Interviewer: The target is an SH3 domain-containing protein from Cyanophyceae: MNAPVKVRVIEAYTTPYPNPVKFEVGEQVSLGQRDDEYPGWIWVTASGGKEGWAPEVLLDIDASGSRATALETYSARELNTHEEEILTVYRELNEWYWVCNADGQMGWVPIKTVTRL

The starting design is an antibody Fv, numbered sequentially along each chain: VH: QVQLRESGPGLVKPSQTLSLTCTVSGDSMTDARYLWNWIRQRPGRGLEWIGYILPDGTTYYNPSLRSRIAISLETAKNQLSLRLSSVSAADTAIYYCARAYLTKYSGDWVAYLEFWGQGTLVTVSS VL: DIQMTQSPSSLSASVGDRVTITCRASHNIYYKLNWYQQKPGKAPKLLIYATSRLQSGVPSRFSGSGSRTDFTLTISSLQPEDFAAYYCQQLSNALITFGQGTRLEIK

Computed backbone of the complex, before any changes:
């Protein structure tokens, strides 16, 4: 197991998505529109009715383009941060880090808001 | 065709509560991509953001006004509401409601006020 | 708290002129800067979002540029209908702020 990467928050981040979409591997989801400017994101509706942006690479999109099977379990949860906060990085996707804070909370933060230690 | 329309009293007395309603037609207020805003413009002044509410009820308010603001949604009625308490002459303004679109952009998100109501003048006078 | 400072506060220009309006943020707002036009007696109208993206129906003589803290709105050749107030606006960290506005008047 590799040593975890640590980052320091250089710009506080506050999520606009307080109720993030989630889906489980193998779950069927409905697809909405893509982000016209940034094609790595697609709007999804999970089986519980929650909606949100998800990385397109996590989805096996069917021939119609209107539905997909989730390739892995995903949460769109974003983490609120404060300047100088230290976060542990677990994953990088679409210019976001999946991180854990000192309180054990997990979520996405924009890579540009942090610097590697 | 999304349209926003403000309504409420044109005249309010000092120390009372200003109450405005924004009626939205042509779209649903439950879409998680939208932020529902109130903005005002005092005579001869620039635009001043009052606050916004998300479809789940989460609110963000201008810190200078926060103690006097209440914003709410009635999604079944397609209505956005503003209450501003303890008004004075300084609250005389044109009040706008506006819908912001929130989307992913360049590995982050961006939001912009894409649809505005025509505005309604509220005068606070004794 | 993020402050937005527009310059100039007012400007006189002639039809056909090239006009530049600047907006400076007190903090890094990345690309999260929008521009609005407001004609007398009308609601504001979105011109440009995300620094440089032109809203549908907006003439190509309008352009935006900048990053981080310094942003510019340019009108390449003024038309009579461009005499209006212009506002920059940020939403980078939950709270919206507008610049104080720039009034563009006919010379």
């Amino acid at each position: 197991m590799n040593a975890p990467v640590k980052v320091r928050v250089i710009e506080a981040y506050t999520t606009p998505y307080p109720n993030p979409v989630k889906f489980e591997v193998g779950e069927q989801v409905s697809l909405g529109q893509r982000d016209d400017e940034y094609p790595g994101w697609i709007w999804v509706t999970a089986s519980g009715g929650k909606e949100g942006w998800a990385p397109e690479v996590l989805l096996d999109i069917d021939a119609s383009g209107s539905r997909a099977t989730a390739l892995e379990t995903y949460s769109a949860r974003e983490l609120n941060t404060h300047e100088e906060e230290i976060l542990t990085v677990y994953r990088e996707l679409n210019e976001w880090y999946w991180v854990c804070n000192a309180d054990g909370q997990m979520g996405w933060v924009p890579i540009k808001t942090v610097t590697r230690l | 065709q999304v349209q926003l329309r403000e309504s409420g009293p044109g005249l309010v007395k000092p120390s009372q509560t200003l109450s405005l309603t924004c009626t939205v037609s042509g779209d649903s207020m439950t879409d998680a991509r939208y932020l529902w805003n109130w903005i005002r413009q005092r005579p001869g002044r620039g635009l001043e953001w009052i606050g916004y509410i998300l479809p789940d009820g989460t609110t963000y308010y201008n810190p200078s006004l926060r103690s006097r603001i209440a914003i709410s949604l009635e999604t079944a009625k397609n209505q956005l509401s503003l209450r501003l308490s303890s008004v004075s002459a300084a609250d005389t303004a044109i009040y706008y409601c506006a819908r912001a679109y929130l989307t992913k952009y360049s590995g982050d998100w961006v939001a912009y006020l894409e649809f505005w109501g025509q505005g309604t003048l509220v005068t606070v006078s004794s | 708290d993020i402050q937005m400072t527009q310059s100039p506060s007012s400007l006189s220009a002639s039809v056909g002129d090239r006009v530049t309006i600047t907006c400076r943020a007190s903090h890094n707002i990345y690309y999260k800067l929008n521009w609005y036009q407001q004609k007398p007696g009308k609601a504001p109208k979105l011109l440009i979002y995300a620094t440089s993206r032109l809203q549908s129906g907006v003439p190509s003589r309008f352009s935006g540029s900048g990053s981080r803290t310094d942003f510019t709105l340019t009108i390449s050749s003024l038309q009579p209908e461009d005499f209006a107030a212009y506002y920059c606006q940020q939403l980078s960290n939950a709270l919206i702020t507008f610049g104080q506005g720039t009034r563009l008047e006919i010379k």

How does it sit on the target?

Designer: The prediction finds no reliable placement for it. Every structure and binding effect we discuss is computed, not measured.

Interviewer: Each step edits the working design, the best so far. What about heavy Lys104Phe and Gly107Phe, in CDR-H3?

Designer: Predicted binding is worse. Aromatic rings replace a positive charge and a flexible glycine, but the pose stays uncertain, so contacts offer no explanation.

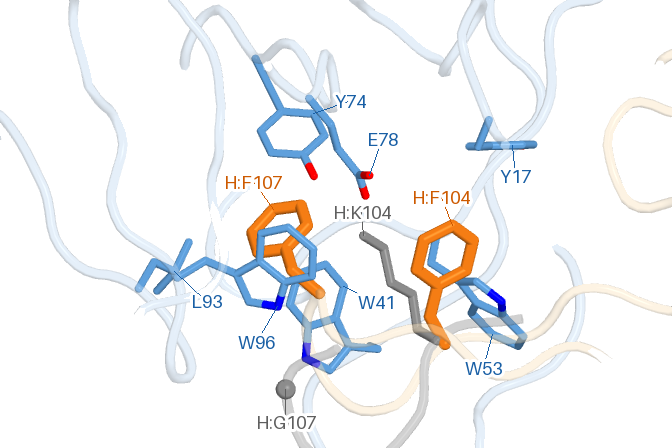
Heavy Lys104Phe and Gly107Phe near target Trp41, Trp53 and Trp96, the old binder overlaid on the new pose, with old side chains gray, new ones orange and target residues blue. Throughout, dashed lines are the polar contacts of just the one model drawn; the text goes by what most predictions agree on, which may be fewer bonds.

Interviewer: Heavy Thr58Met in CDR-H2, with light Asn28Arg in CDR-L1?

Designer: That ranks lower than the start. Both side chains lengthen, and the antibody still finds no definite seat.

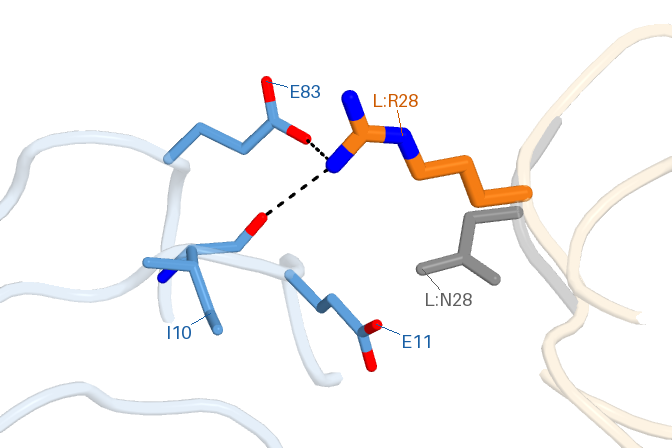
Light Asn28Arg near target Ile10, Glu11 and Glu83, with the old binder overlaid on the new pose.

Interviewer: Heavy Asp56Thr in CDR-H2, with heavy Lys104Phe?

Designer: A poorer predicted binder. Removing these opposite charges leaves the placement unresolved.

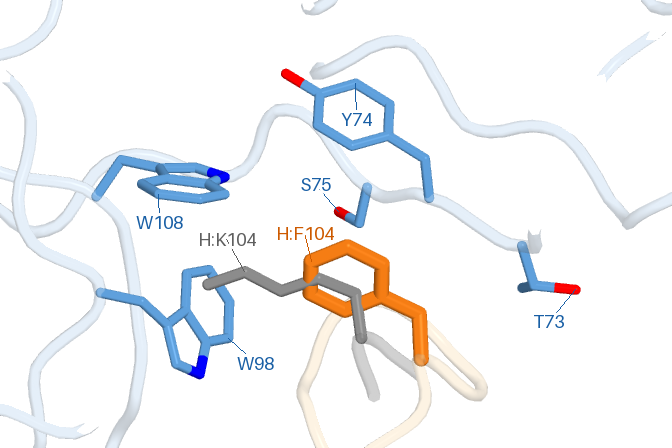
Heavy Lys104Phe near target Tyr74, Trp98 and Trp108, with the old binder overlaid on the new pose.

Interviewer: Heavy Tyr101Ala and Tyr105Leu, in CDR-H3?

Designer: Computed binding goes down. The loop loses aromatic surface, though without a trustworthy pose I can't say what that costs.

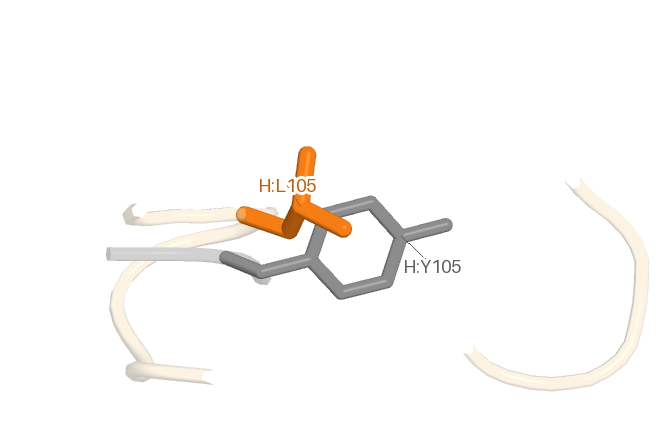
Heavy Tyr105Leu, with the old binder overlaid on the new pose and no target residue close enough to draw.

Interviewer: Heavy Lys104Arg alone?

Designer: It scores below the start. Arginine keeps the charge in a broader group, and the pose remains doubtful.

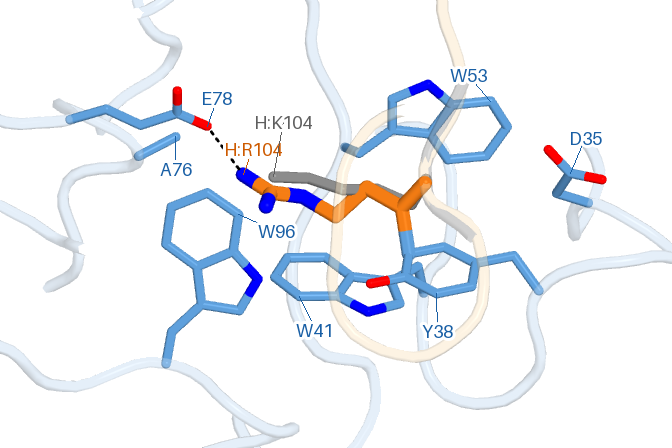
Heavy Lys104Arg near target Trp41, Trp53, Glu78 and Trp96.

Interviewer: Heavy Tyr60Phe, in CDR-H2?

Designer: It is predicted to bind worse. Only a hydroxyl goes, and there is no dependable interface to interpret.

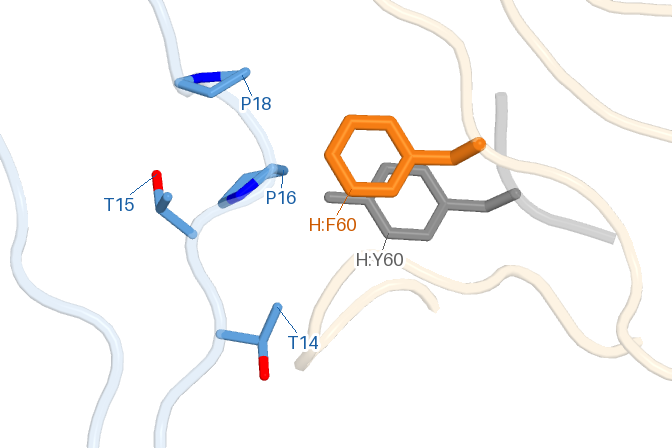
Heavy Tyr60Phe near target Thr14, Thr15, Pro16 and Pro18.

Interviewer: Heavy Asp108Phe, in CDR-H3?

Designer: It ranks far higher and becomes the working design. A credible pose appears, with the new ring against target Pro110, Lys112 and Thr113. Phenylalanine can cover proline and the hydrocarbon stem of lysine, and losing a negative charge may also help near an acidic surface.

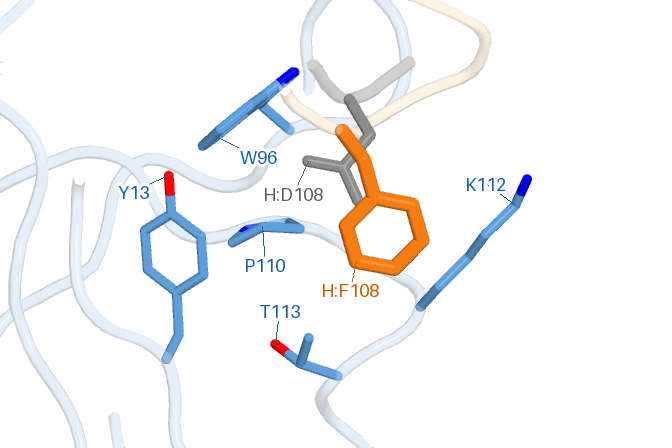
Heavy Asp108Phe near target Pro110, Lys112 and Thr113.

Interviewer: Heavy Leu54His and Tyr60Phe in CDR-H2, plus Val110Leu in CDR-H3?

Designer: Computed binding rises sharply, and all three carry forward. Like the leucine, heavy His54 lies against target Tyr17, but its polar ring adds a hydrogen bond to the Pro16 backbone. Heavy position 60 gives up its bond to the target Thr15 backbone and shifts from Pro16 to Pro18. Heavy position 110 has no lasting contact either way. Histidine's extra bond is a plausible reason, but no edit is isolated here.

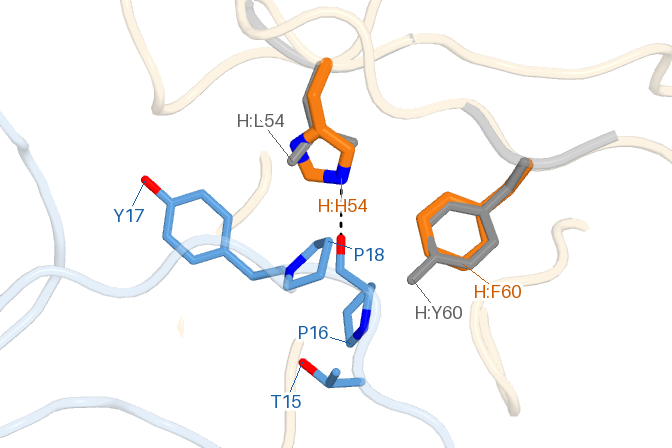
Heavy Leu54His and Tyr60Phe beside target Thr15, Pro16, Tyr17 and Pro18.

Interviewer: Heavy Leu35Ile in CDR-H1, with light Lys32Arg in CDR-L1?

Designer: A better predicted binder, so both stay. Light Arg32 forms a salt bridge to target Glu11 that lysine didn't, while light Tyr30 loses its bond to that glutamate. Heavy position 35 stays off the target, though nearby heavy Arg33 now meets target Trp53. Either edit could be responsible.

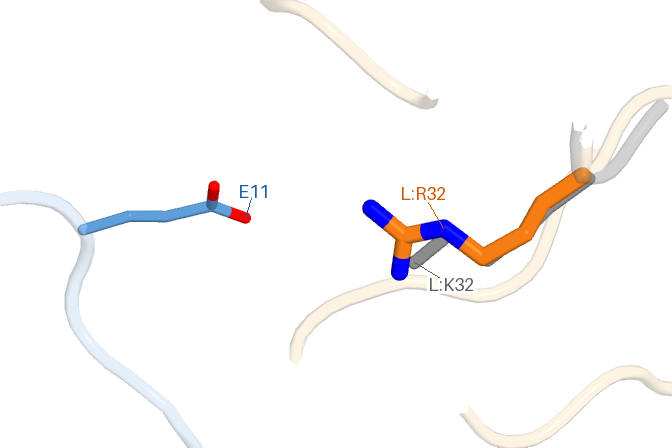
Light Lys32Arg beside target Glu11.

Interviewer: Heavy Thr58Ser and Tyr105Phe?

Designer: The pair scores below the working design. Heavy Ser58 still touches target Pro18 but loses threonine's hydrogen bond to Asn19, and heavy His54 loses its backbone bond. Heavy Phe105 rests on target Tyr38 as tyrosine did. I suspect a loosened CDR-H2, though heavy Tyr52 gains a bond there.

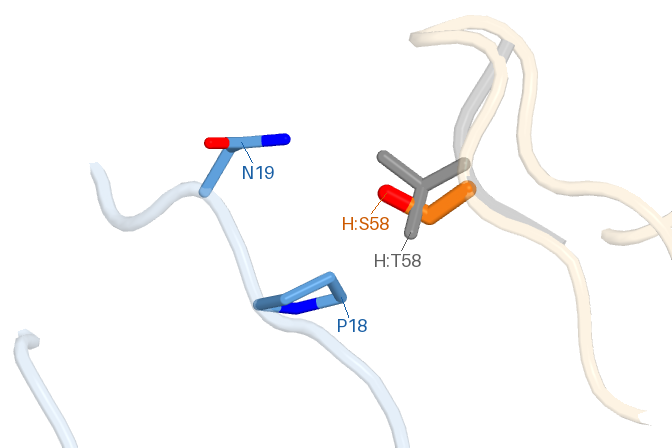
Heavy Thr58Ser beside target Pro18 and Asn19.

Interviewer: Heavy Arg33Tyr in CDR-H1, with Lys104Met and Tyr112Phe in CDR-H3?

Designer: Predicted binding is far worse, and the pose becomes unreliable. In the working design, heavy Lys104 lies among target Trp41, Trp53 and Trp96 and forms a salt bridge with Glu78. Methionine can mimic its stem but not its charge. Heavy Arg33 also lies against target Trp43 and Trp53, whereas heavy Tyr112 only grazes Tyr38. Tryptophan rings attract cations, so the lost charges are likely culprits.

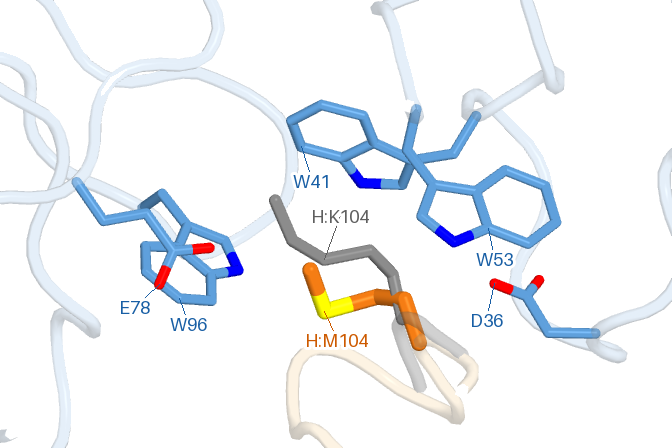
Heavy Lys104Met near target Trp41, Trp53, Glu78 and Trp96.

Interviewer: Light Tyr49Gly in the framework, with light Arg53Asp in CDR-L2?

Designer: Computed binding is about level, and the working design stands. Both positions let go of target Glu37, losing a hydrogen bond and a salt bridge, while heavy Tyr34 and Tyr101 pick up target Arg34. Either the Glu37 contacts matter little or the rearrangement compensates.

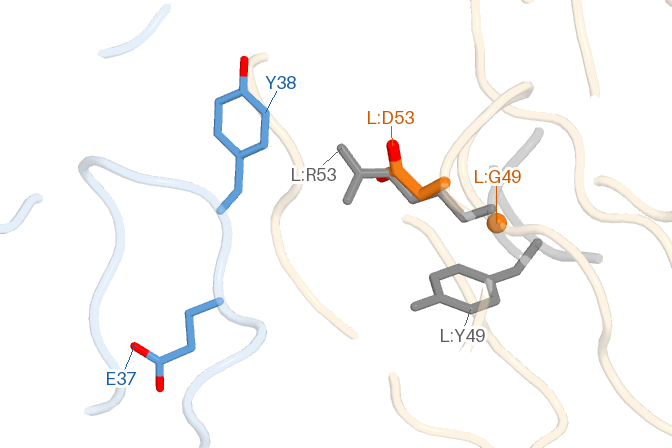
Light Tyr49Gly and Arg53Asp near target Glu37 and Tyr38.

Interviewer: Heavy Asp31Glu in CDR-H1, with heavy Tyr105Arg?

Designer: It ranks about the same, so neither is kept. Heavy Glu31 avoids the aspartate's close approach to the like-charged target Glu51. Heavy Arg105 trades packing on target Tyr38 for a bond from its backbone to Trp96. Gains and losses may cancel.

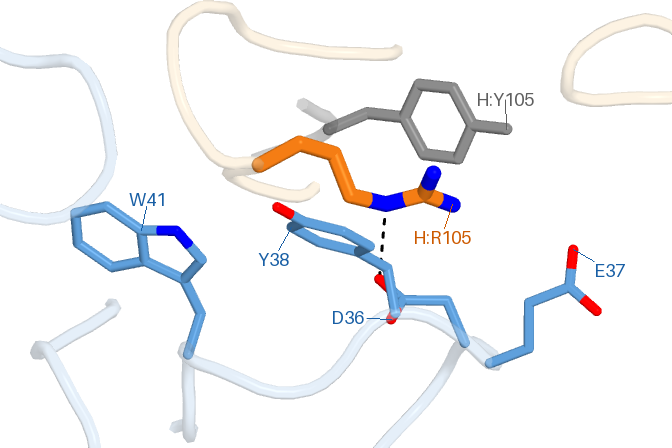
Heavy Tyr105Arg near target Asp36, Glu37, Tyr38 and Trp41.

Interviewer: Heavy Tyr105Phe, Ser106Gln and Tyr112Asp, all in CDR-H3?

Designer: That is predicted to bind worse. Heavy positions 105 and 112 keep their contact with target Tyr38, faint for the latter. Heavy Ser106 bonds to target Glu95 and Lys112, whereas glutamine bonds through its backbone to Trp41 and Trp96. The longer side chain may reseat the loop, but Tyr105Phe now features in two lower-ranking variants and could contribute.

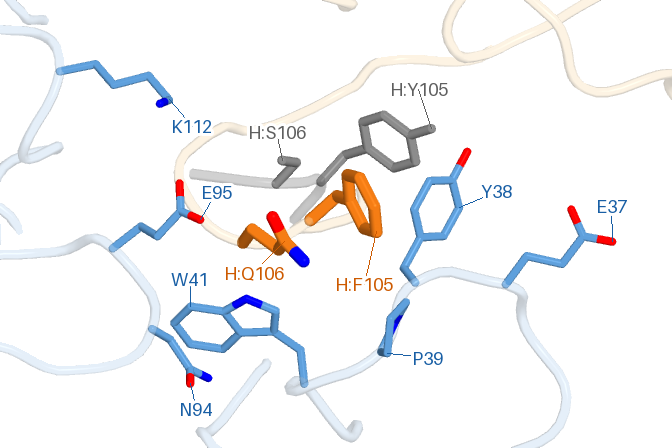
Heavy Ser106Gln and Tyr105Phe near target Tyr38, Trp41, Glu95 and Lys112.

Interviewer: Heavy Asp31Tyr, Asp56Tyr and Trp109His, one in each heavy CDR?

Designer: Computed binding drops steeply. Heavy Trp109 lies among target Pro16, Tyr17, Trp53, Glu78 and Trp96, hydrogen bonding to Tyr13 and Glu78. The smaller histidine loses Trp53 and Tyr13, probably underfilling the site. Heavy Tyr56 swaps its bond to target Asn19 for broader packing and a bond to the Glu51 backbone, and heavy Tyr31 just brushes Glu51. Either could share the blame.

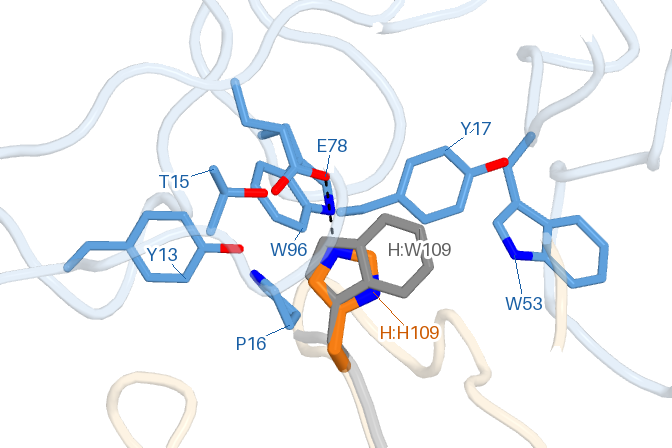
Heavy Trp109His among target Tyr13, Pro16, Tyr17, Trp53, Glu78 and Trp96.

Interviewer: Heavy Tyr112Asp with light Arg32Ala?

Designer: It ranks higher, and both edits join the working design. The edited positions don't explain why: light Ala32 loses the salt bridge to target Glu11, and heavy Asp112 still only skims Tyr38. Elsewhere, heavy His54 gains target Pro18, heavy Tyr105 and Ser106 bond to target Trp96 and Trp41 respectively, and heavy Asp31 no longer crowds target Glu51. The benefit may come from this resettling, and the salt bridge looks dispensable.

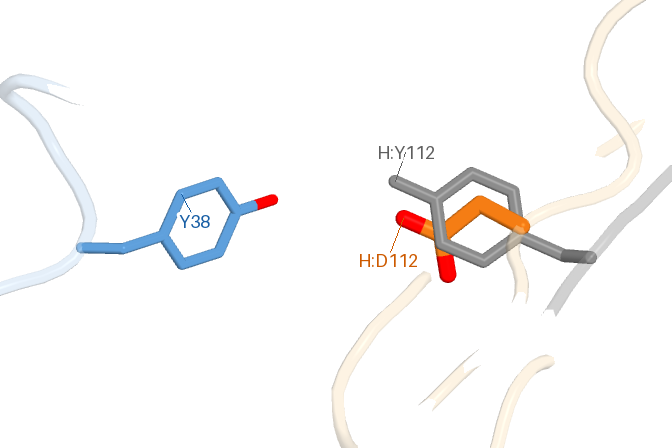
Heavy Tyr112Asp near target Tyr38.

Interviewer: Heavy Gly107Asp, in CDR-H3?

Designer: A much poorer predicted binder. The glycine makes a backbone-to-backbone hydrogen bond with target Asn94. Aspartate loses it and presses a negative charge against target Glu95, while heavy Ser106 loses its bond to Trp41. Repulsion and reduced backbone freedom could both contribute.

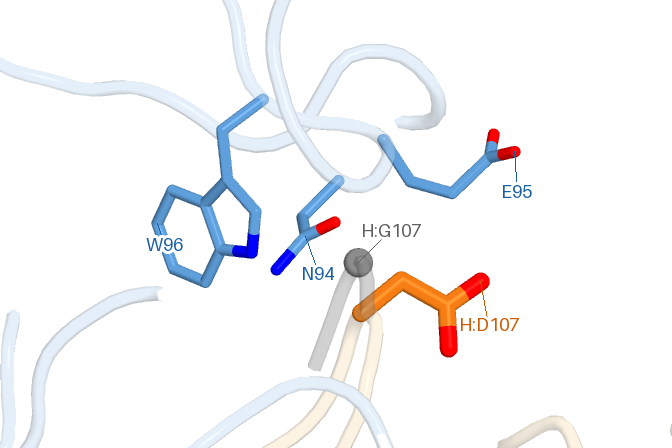
Heavy Gly107Asp beside target Asn94, Glu95 and Trp96.

Interviewer: Which design comes out best overall?

Designer: The one carrying heavy Leu35Ile, Leu54His, Tyr60Phe, Asp108Phe, Val110Leu and Tyr112Asp, plus light Lys32Ala by way of arginine. It ranks far above the start, with a confidently predicted interface: VH: QVQLRESGPGLVKPSQTLSLTCTVSGDSMTDARYIWNWIRQRPGRGLEWIGYIHPDGTTFYNPSLRSRIAISLETAKNQLSLRLSSVSAADTAIYYCARAYLTKYSGFWLADLEFWGQGTLVTVSS VL: DIQMTQSPSSLSASVGDRVTITCRASHNIYYALNWYQQKPGKAPKLLIYATSRLQSGVPSRFSGSGSRTDFTLTISSLQPEDFAAYYCQQLSNALITFGQGTRLEIK

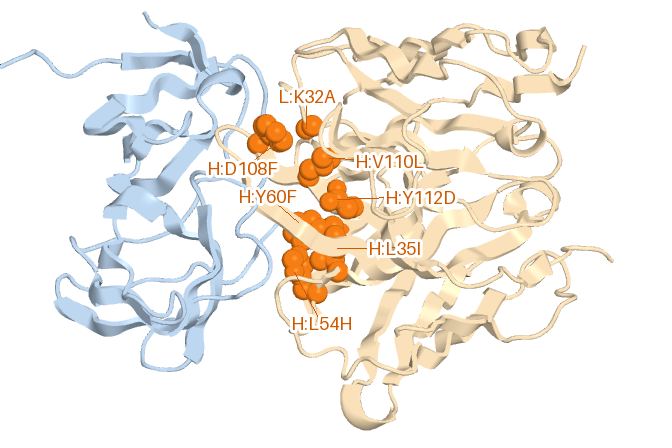
The final complex, with the target pale blue, the binder pale orange and side chains that differ from the start as orange spheres.

Interviewer: What does this target want from a binder?

Designer: The predictions favor a CDR-H3 that fills its aromatic site. That means a large ring able to donate a hydrogen bond at heavy Trp109, and a long, positive side chain at heavy Lys104, both reaching target Trp53, Trp96 and Glu78. Small heavy Ser106 and Gly107 suit the turn beside target Asn94 and Glu95. Phenylalanine is favored over aspartate at heavy 108, although it has no steady contact in the final pose, so its role may be indirect.

Around that core, target Pro16 to Asn19 suits rings and short polar groups: heavy His54, Phe60, Asp56 and Thr58. Heavy Arg33 covers target Trp43 and Trp53, and light Asn93 and Ala94 bond to target Thr14. Salt bridges to target Glu11 and Glu37 appear optional.

The predictions argue most directly against an acid at heavy 107. They also discourage shrinking heavy Trp109 or neutralizing heavy Lys104 and Arg33, though those changes come bundled with other edits.